Biochemist: The target is an FMN-binding domain-containing protein: MKKLITGIFILGSLTAFAGQFRDGVYRGVFVSGQETQVEVQFKLTDDVISATKYRTLFYKGQDYLKNESLKDQKEKFEAALNSTQGKKIDEALETLYKPEDIPRAGASVRASKIRAAMQNAINNGVYTPDK

The starting design is a 64-residue minibinder: SVKEEIRRDIKLMKRRLKDPNLSKKLRKMIKFLIMVGKRALADPDMNANQLKVIADTIAEALAQ

Folding the sequences together gives this model.
């Protein structure tokens, strides 16, 4: 019976670890030599994503944040990133990993870059200017 | 430092662009990565792990 009581306390401790990314702003980047740079910013509150945006969005040599002729494709990038809002970060990363759950094939390619940038953001921790 | 590494590698990439035998594909990659490196150095909000990703990508390109 002591092991059952110990197991319950351990489960309670595991519950205390759930949702343990610090609240704050996160910034991350993906870069490749194929003229792609994706920098994202988002906020975590109790592990829940909000306020997603791109700080840099170069894709295949095109600056999607500055080129008005790319507005339709930029909206697809924004839809993919913004679909993570309201989800816990671990759930969002899993969704971006499974491209069949994201509508359209072009969205799946965008999702992999977004996932990499968001994972980098989590690895960096809460944003600080001189880190 | 990572910033000094990026500065050094930008100089190497600029020198590489003077090679008349540089392929069209590699030339485009290097021009893009020079821009990425310069923007990273000018950005006061870039953190160390972001700089590391950029530095490693540049180093891989220079190894080609």
């Amino acid at each position: 019976m002591k092991k059952l009581i110990t197991g319950i306390f351990i489960l309670g401790s595991l519950t205390a670890f759930a949702g343990q990314f610090r609240d704050g702003v996160y910034r991350g980047v993906f870069v490749s030599g194929q003229e792609t740079q994706v920098e994202v910013q988002f906020k975590l509150t109790d592990d829940v994503i909000s306020a997603t945006k791109y700080r840099t969005l170069f894709y295949k040599g095109q600056d999607y944040l500055k080129n008005e002729s790319l507005k339709d494709q930029k909206e697809k990038f924004e839809a993919a990133l913004n679909s993570t809002q309201g989800k816990k970060i671990d759930e969002a990363l899993e969704t971006l990993y499974k491209p069949e759950d994201i509508p359209r094939a072009g969205a799946s390619v965008r999702a992999s870059k977004i996932r990499a940038a968001m994972q980098n953001a989590i690895n960096n921790g809460v944003y600080t200017p001189d880190k | 430092s990572v910033k000094e590494e990026i500065r050094r590698d930008i100089k190497l990439m600029k020198r590489r662009l003077k090679d008349p035998n540089l392929s069209k594909k590699l030339r485009k990659m290097i021009k893009f990565l020079i821009m990425v490196g310069k923007r990273a150095l000018a950005d006061p909000d870039m953190n160390a792990n972001q700089l590391k990703v950029i530095a490693d990508t540049i180093a891989e390109a220079l190894a080609q």

What does the site look like?

Structural biologist: The target's strands present hydrophobic V29, V31 and F58, basic R27 and R55, acidic E35 and E39, and polar S32, T36, Q37 and T56. Its loops add G33, Y127, T128 and D130, while N120 and N124 are helical. All structures and binding effects here are computed, not measured.

Biochemist: The first step makes M29K and V36S in binder helix 2. Which binds more strongly, variant or start?

Structural biologist: The start is predicted to, so it remains the incumbent. Neither can be placed reliably on the target, so contacts offer no explanation.

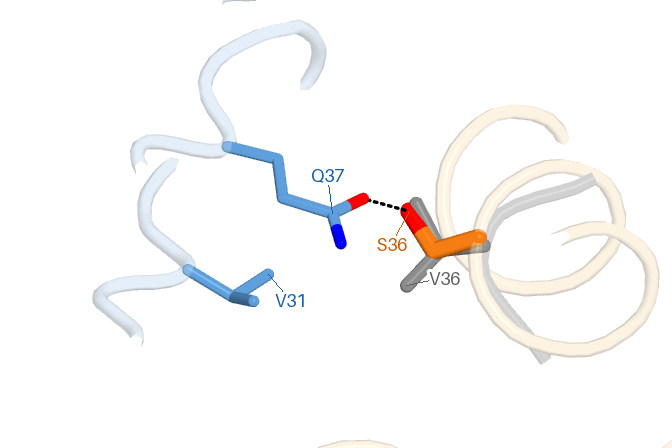
V36S near target V31 and Q37, with the old side chain gray, the new one orange and target residues blue. In every panel, a dashed line is a polar contact in that particular model; the text counts only contacts that most of the models share.

Biochemist: Does Q50I, in helix 3, leave less affinity?

Structural biologist: Yes, predicted affinity falls, again with no trustworthy pose to interpret.

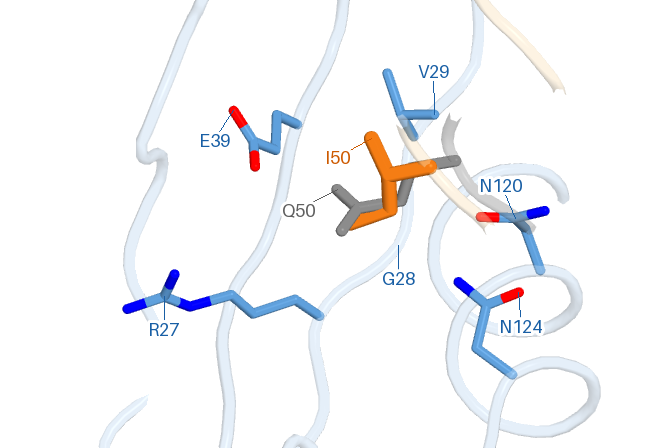
Q50I near target R27, V29 and E39.

Biochemist: Is F32T, in helix 2, beneficial, detrimental or neutral?

Structural biologist: Detrimental, as modelled. Losing aromatic surface may matter, though the docking stays uncertain.

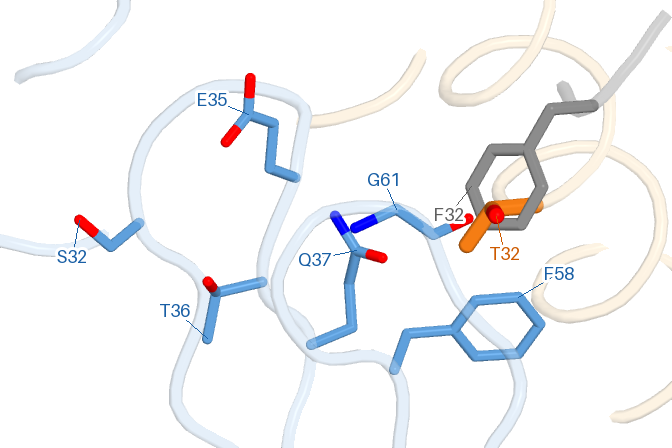
F32T near target E35, T36 and F58.

Biochemist: How does M29E rank against the incumbent?

Structural biologist: It is predicted to bind more strongly and becomes the incumbent. A defined pose emerges, with binder E29 against target G33. Negative charge may suit this position, but no salt bridge explains the gain.

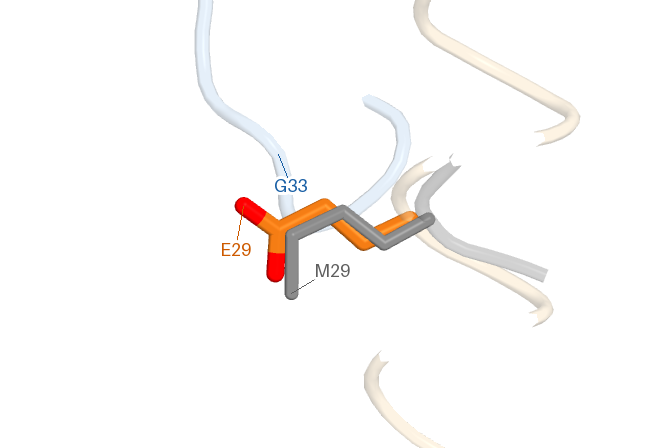
M29E beside target G33.

Biochemist: Next come K28Y and N47S. Binder K28, in helix 2, forms a salt bridge with target E35, while loop residue N47 grazes target Y127, T128 and D130. Is affinity lower?

Structural biologist: Yes, far lower in the prediction, and the pose becomes uncertain. Losing the charge pair is a plausible cause, but neither mutation is isolated.

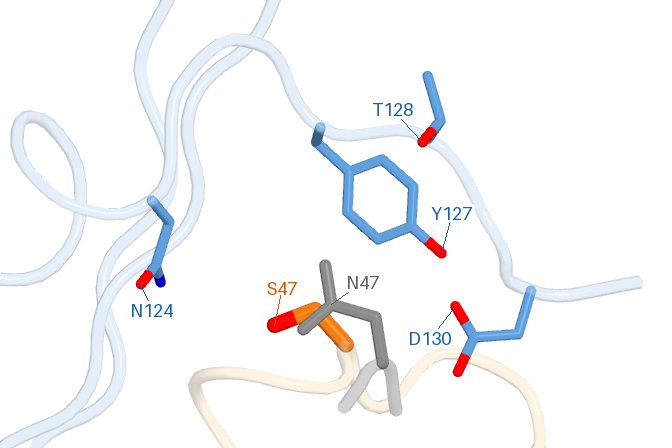
N47S overlaid on the earlier pose, near target Y127, T128 and D130.

Biochemist: What label fits F32V with A48L? Binder F32 rests against target E35, T36 and F58, and the backbone of A48, in helix 3, hydrogen-bonds to target D130.

Structural biologist: Strongly detrimental by prediction, with no dependable placement. Valine, like threonine, probably cannot cover the ring's footprint, though the bulkier leucine may also hurt.

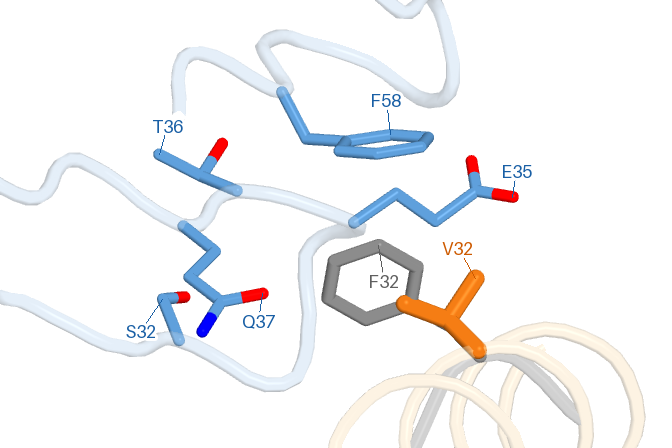
F32V overlaid on the earlier pose, near target E35, T36 and F58.

Biochemist: Binder Q50 now hydrogen-bonds to target E39. Which is stronger, Q50W or the incumbent?

Structural biologist: The incumbent, by a wide computed margin. The variant has no clear pose; tryptophan may be too bulky for this partly polar spot.

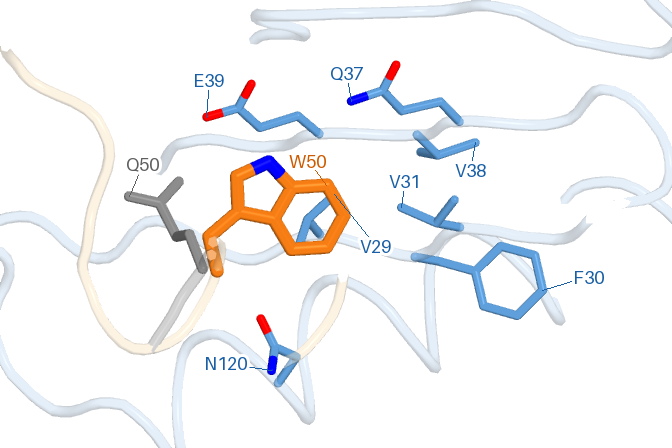
Q50W overlaid on the earlier pose, near target V29, Q37 and E39.

Biochemist: Do E29R and R39K reduce affinity? Binder E29 touches target G33, while R39, also in helix 2, hydrogen-bonds to target Q37 and lies against target F58.

Structural biologist: Yes, modelled affinity drops sharply and the docking becomes unreliable. Arginine reverses the charge introduced at 29, and lysine lacks the flat guanidinium group at 39. Either could be responsible.

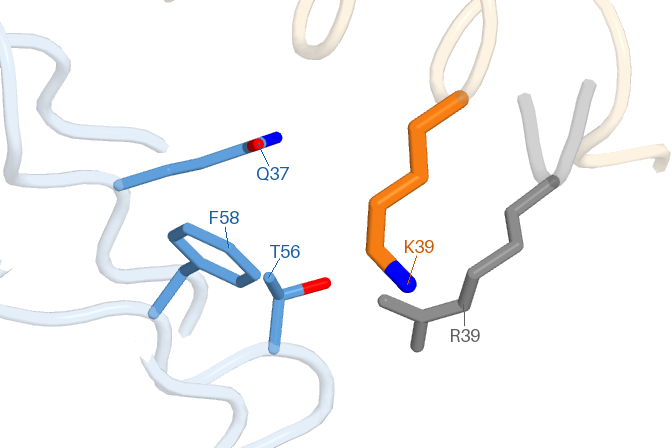
R39K near target Q37, T56 and F58.

Biochemist: How would you label K28Q with V53Q? Binder K28 pairs with target E35, and V53, in helix 3, meets target V29.

Structural biologist: Highly detrimental in the model, with no settled pose. Removing a charge pair and making a hydrophobic contact polar could both contribute.

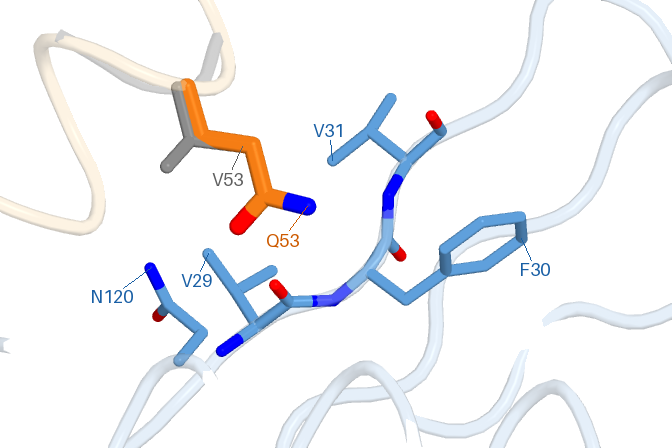
V53Q overlaid on the earlier pose, near target V29 and V31.

Biochemist: The next step makes A48S and T57A in helix 3. Binder A48 holds target D130 through its backbone, and T57 contacts target V31 and S32. Which design ranks higher?

Structural biologist: The variant is predicted to be far stronger, and both mutations carry forward. Binder S48 keeps the backbone bond and adds a side-chain hydrogen bond to target D130, while A57 retains only target V31. Elsewhere, binder N47 bonds to the backbone of target T128, Q50 reaches target R27, and L33 leaves target G33. The added hydroxyl and smaller alanine may together let the binder seat better.

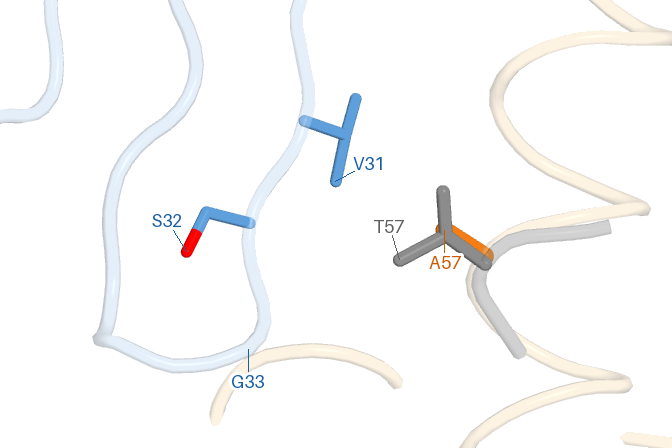
T57A near target V31, S32 and G33.

Biochemist: Does F32L with V53I retain less affinity? Binder F32 covers target E35, T36 and F58, and V53 touches target V29.

Structural biologist: Yes, much less is expected, and no convincing pose remains. Both mutations preserve hydrophobicity, so shape probably matters at one or both positions.

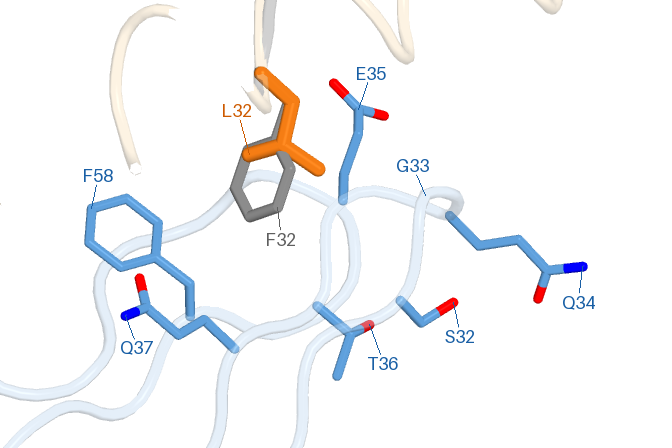
F32L overlaid on the earlier pose, near target E35, T36 and F58.

Biochemist: Are Q50E and L51K together beneficial, detrimental or neutral? Binder Q50 lies against target R27 and V29; its neighbour L51 makes no lasting contact.

Structural biologist: Strongly beneficial by prediction, giving a new incumbent. Binder E50 keeps both contacts and gains a salt bridge with target R55, while K51 has no steady partner either. A carboxylate near two arginines is the likely explanation, though L51K may contribute.

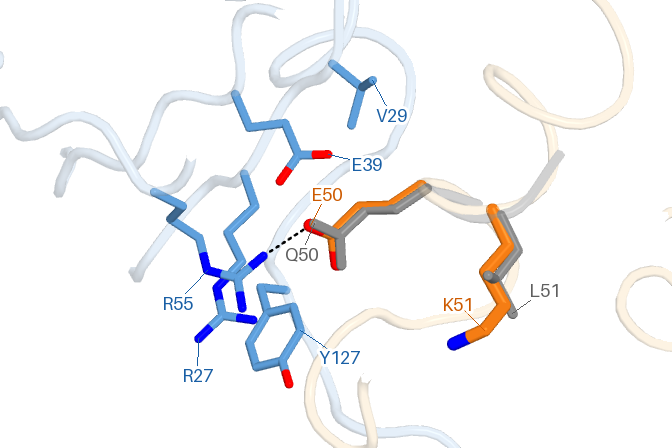
Q50E and L51K, with target R27, V29 and R55.

Biochemist: Binder loop residue D43 also forms a salt bridge with target R55. Which is stronger, D43N or the incumbent?

Structural biologist: Neither; their predicted binding is about equal, so the incumbent stays. Binder N43 has no persistent contact, suggesting this bridge is dispensable, perhaps because E50 pairs with the same arginine.

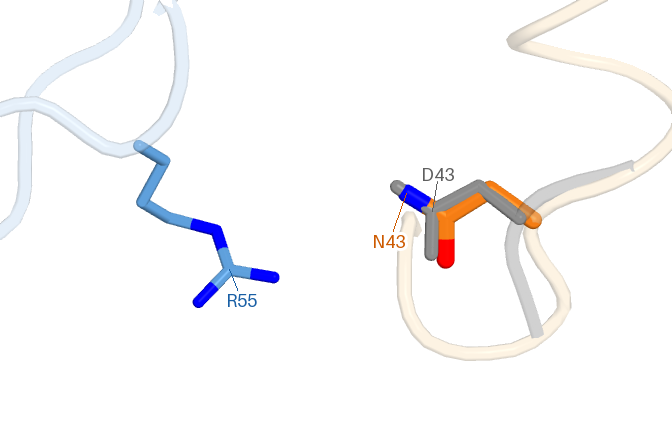
D43N near target R55.

Biochemist: Binder V36 leans on target Q37. Does V36Y lower affinity?

Structural biologist: Yes, as computed. Yet the tyrosine touches target V31 and Q37 and hydrogen-bonds to target Q37 and E39. These added contacts don't explain the loss; crowding or the cost of burying polar groups might.

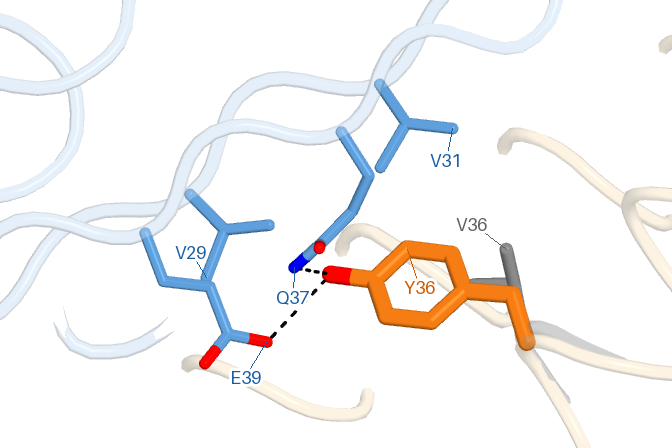
V36Y near target V31, Q37 and E39.

Biochemist: What label fits L33E with E50S? Binder L33, in helix 2, only brushes target V31, while E50 engages target R27, V29 and R55.

Structural biologist: Severely detrimental in the prediction, with no reliable docking. Serine cannot form the salt bridge, and glutamate may sit poorly beside a valine, but their effects can't be separated.

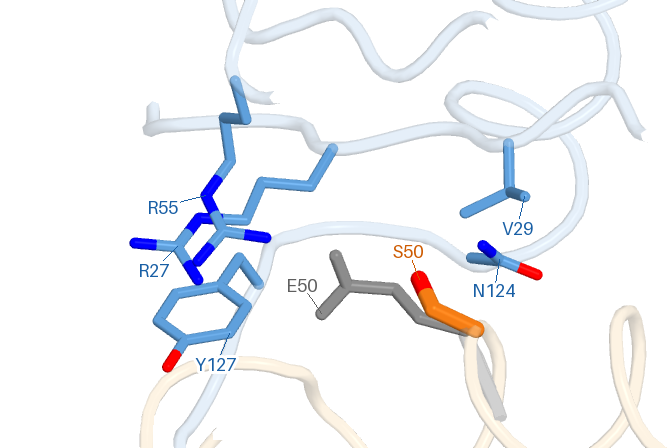
E50S overlaid on the earlier pose, near target R27, V29 and R55.

Biochemist: How does E50K alone rank, replacing that same partner of target R55?

Structural biologist: The incumbent is predicted to bind far more strongly. The variant's placement is uncertain, plausibly because target R27 and R55 repel lysine.

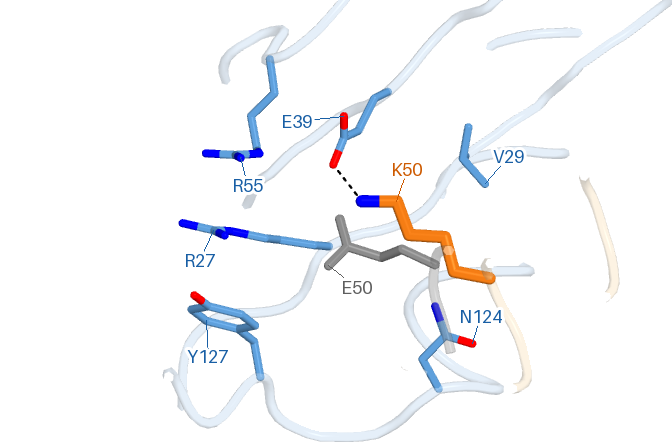
E50K near target R27, E39 and R55.

Biochemist: Which design is best overall?

Structural biologist: The one carrying M29E, A48S, Q50E, L51K and T57A, with a confidently modelled interface and far better predicted binding than the start: SVKEEIRRDIKLMKRRLKDPNLSKKLRKEIKFLIMVGKRALADPDMNSNEKKVIADAIAEALAQ

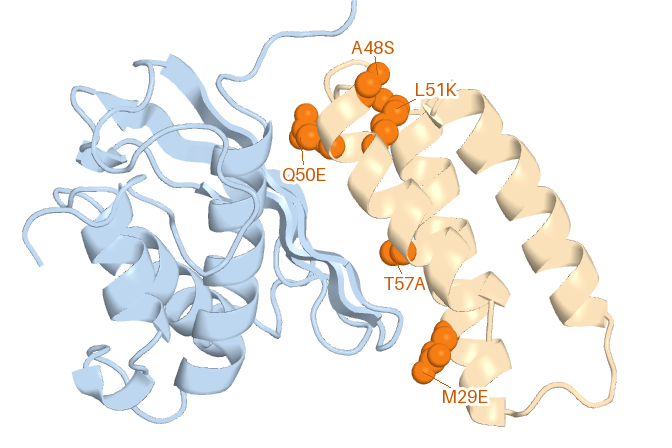
The final complex, with the target pale blue, the binder pale orange and side chains that differ from the start as orange spheres.

Biochemist: So what does this target want from a binder?

Structural biologist: On binder helix 3, the predictions favor glutamate at 50 beside target R27 and R55, serine at 48 for target D130, and compact hydrophobics at 53 and 57 over target V29 and V31. In the preceding loop, asparagine at 47 reaches the backbone of target T128.

On helix 2, they favor lysine at 28 opposite target E35, glutamate at 29 by target G33, phenylalanine at 32 and arginine at 39 against target F58, and valine at 36 by target Q37. Many of these preferences rest on paired mutations and are therefore tentative.

They disfavor positive or bulky hydrophobic residues at binder position 50, losing the ring at 32, and tyrosine at 36, even though it makes more contacts.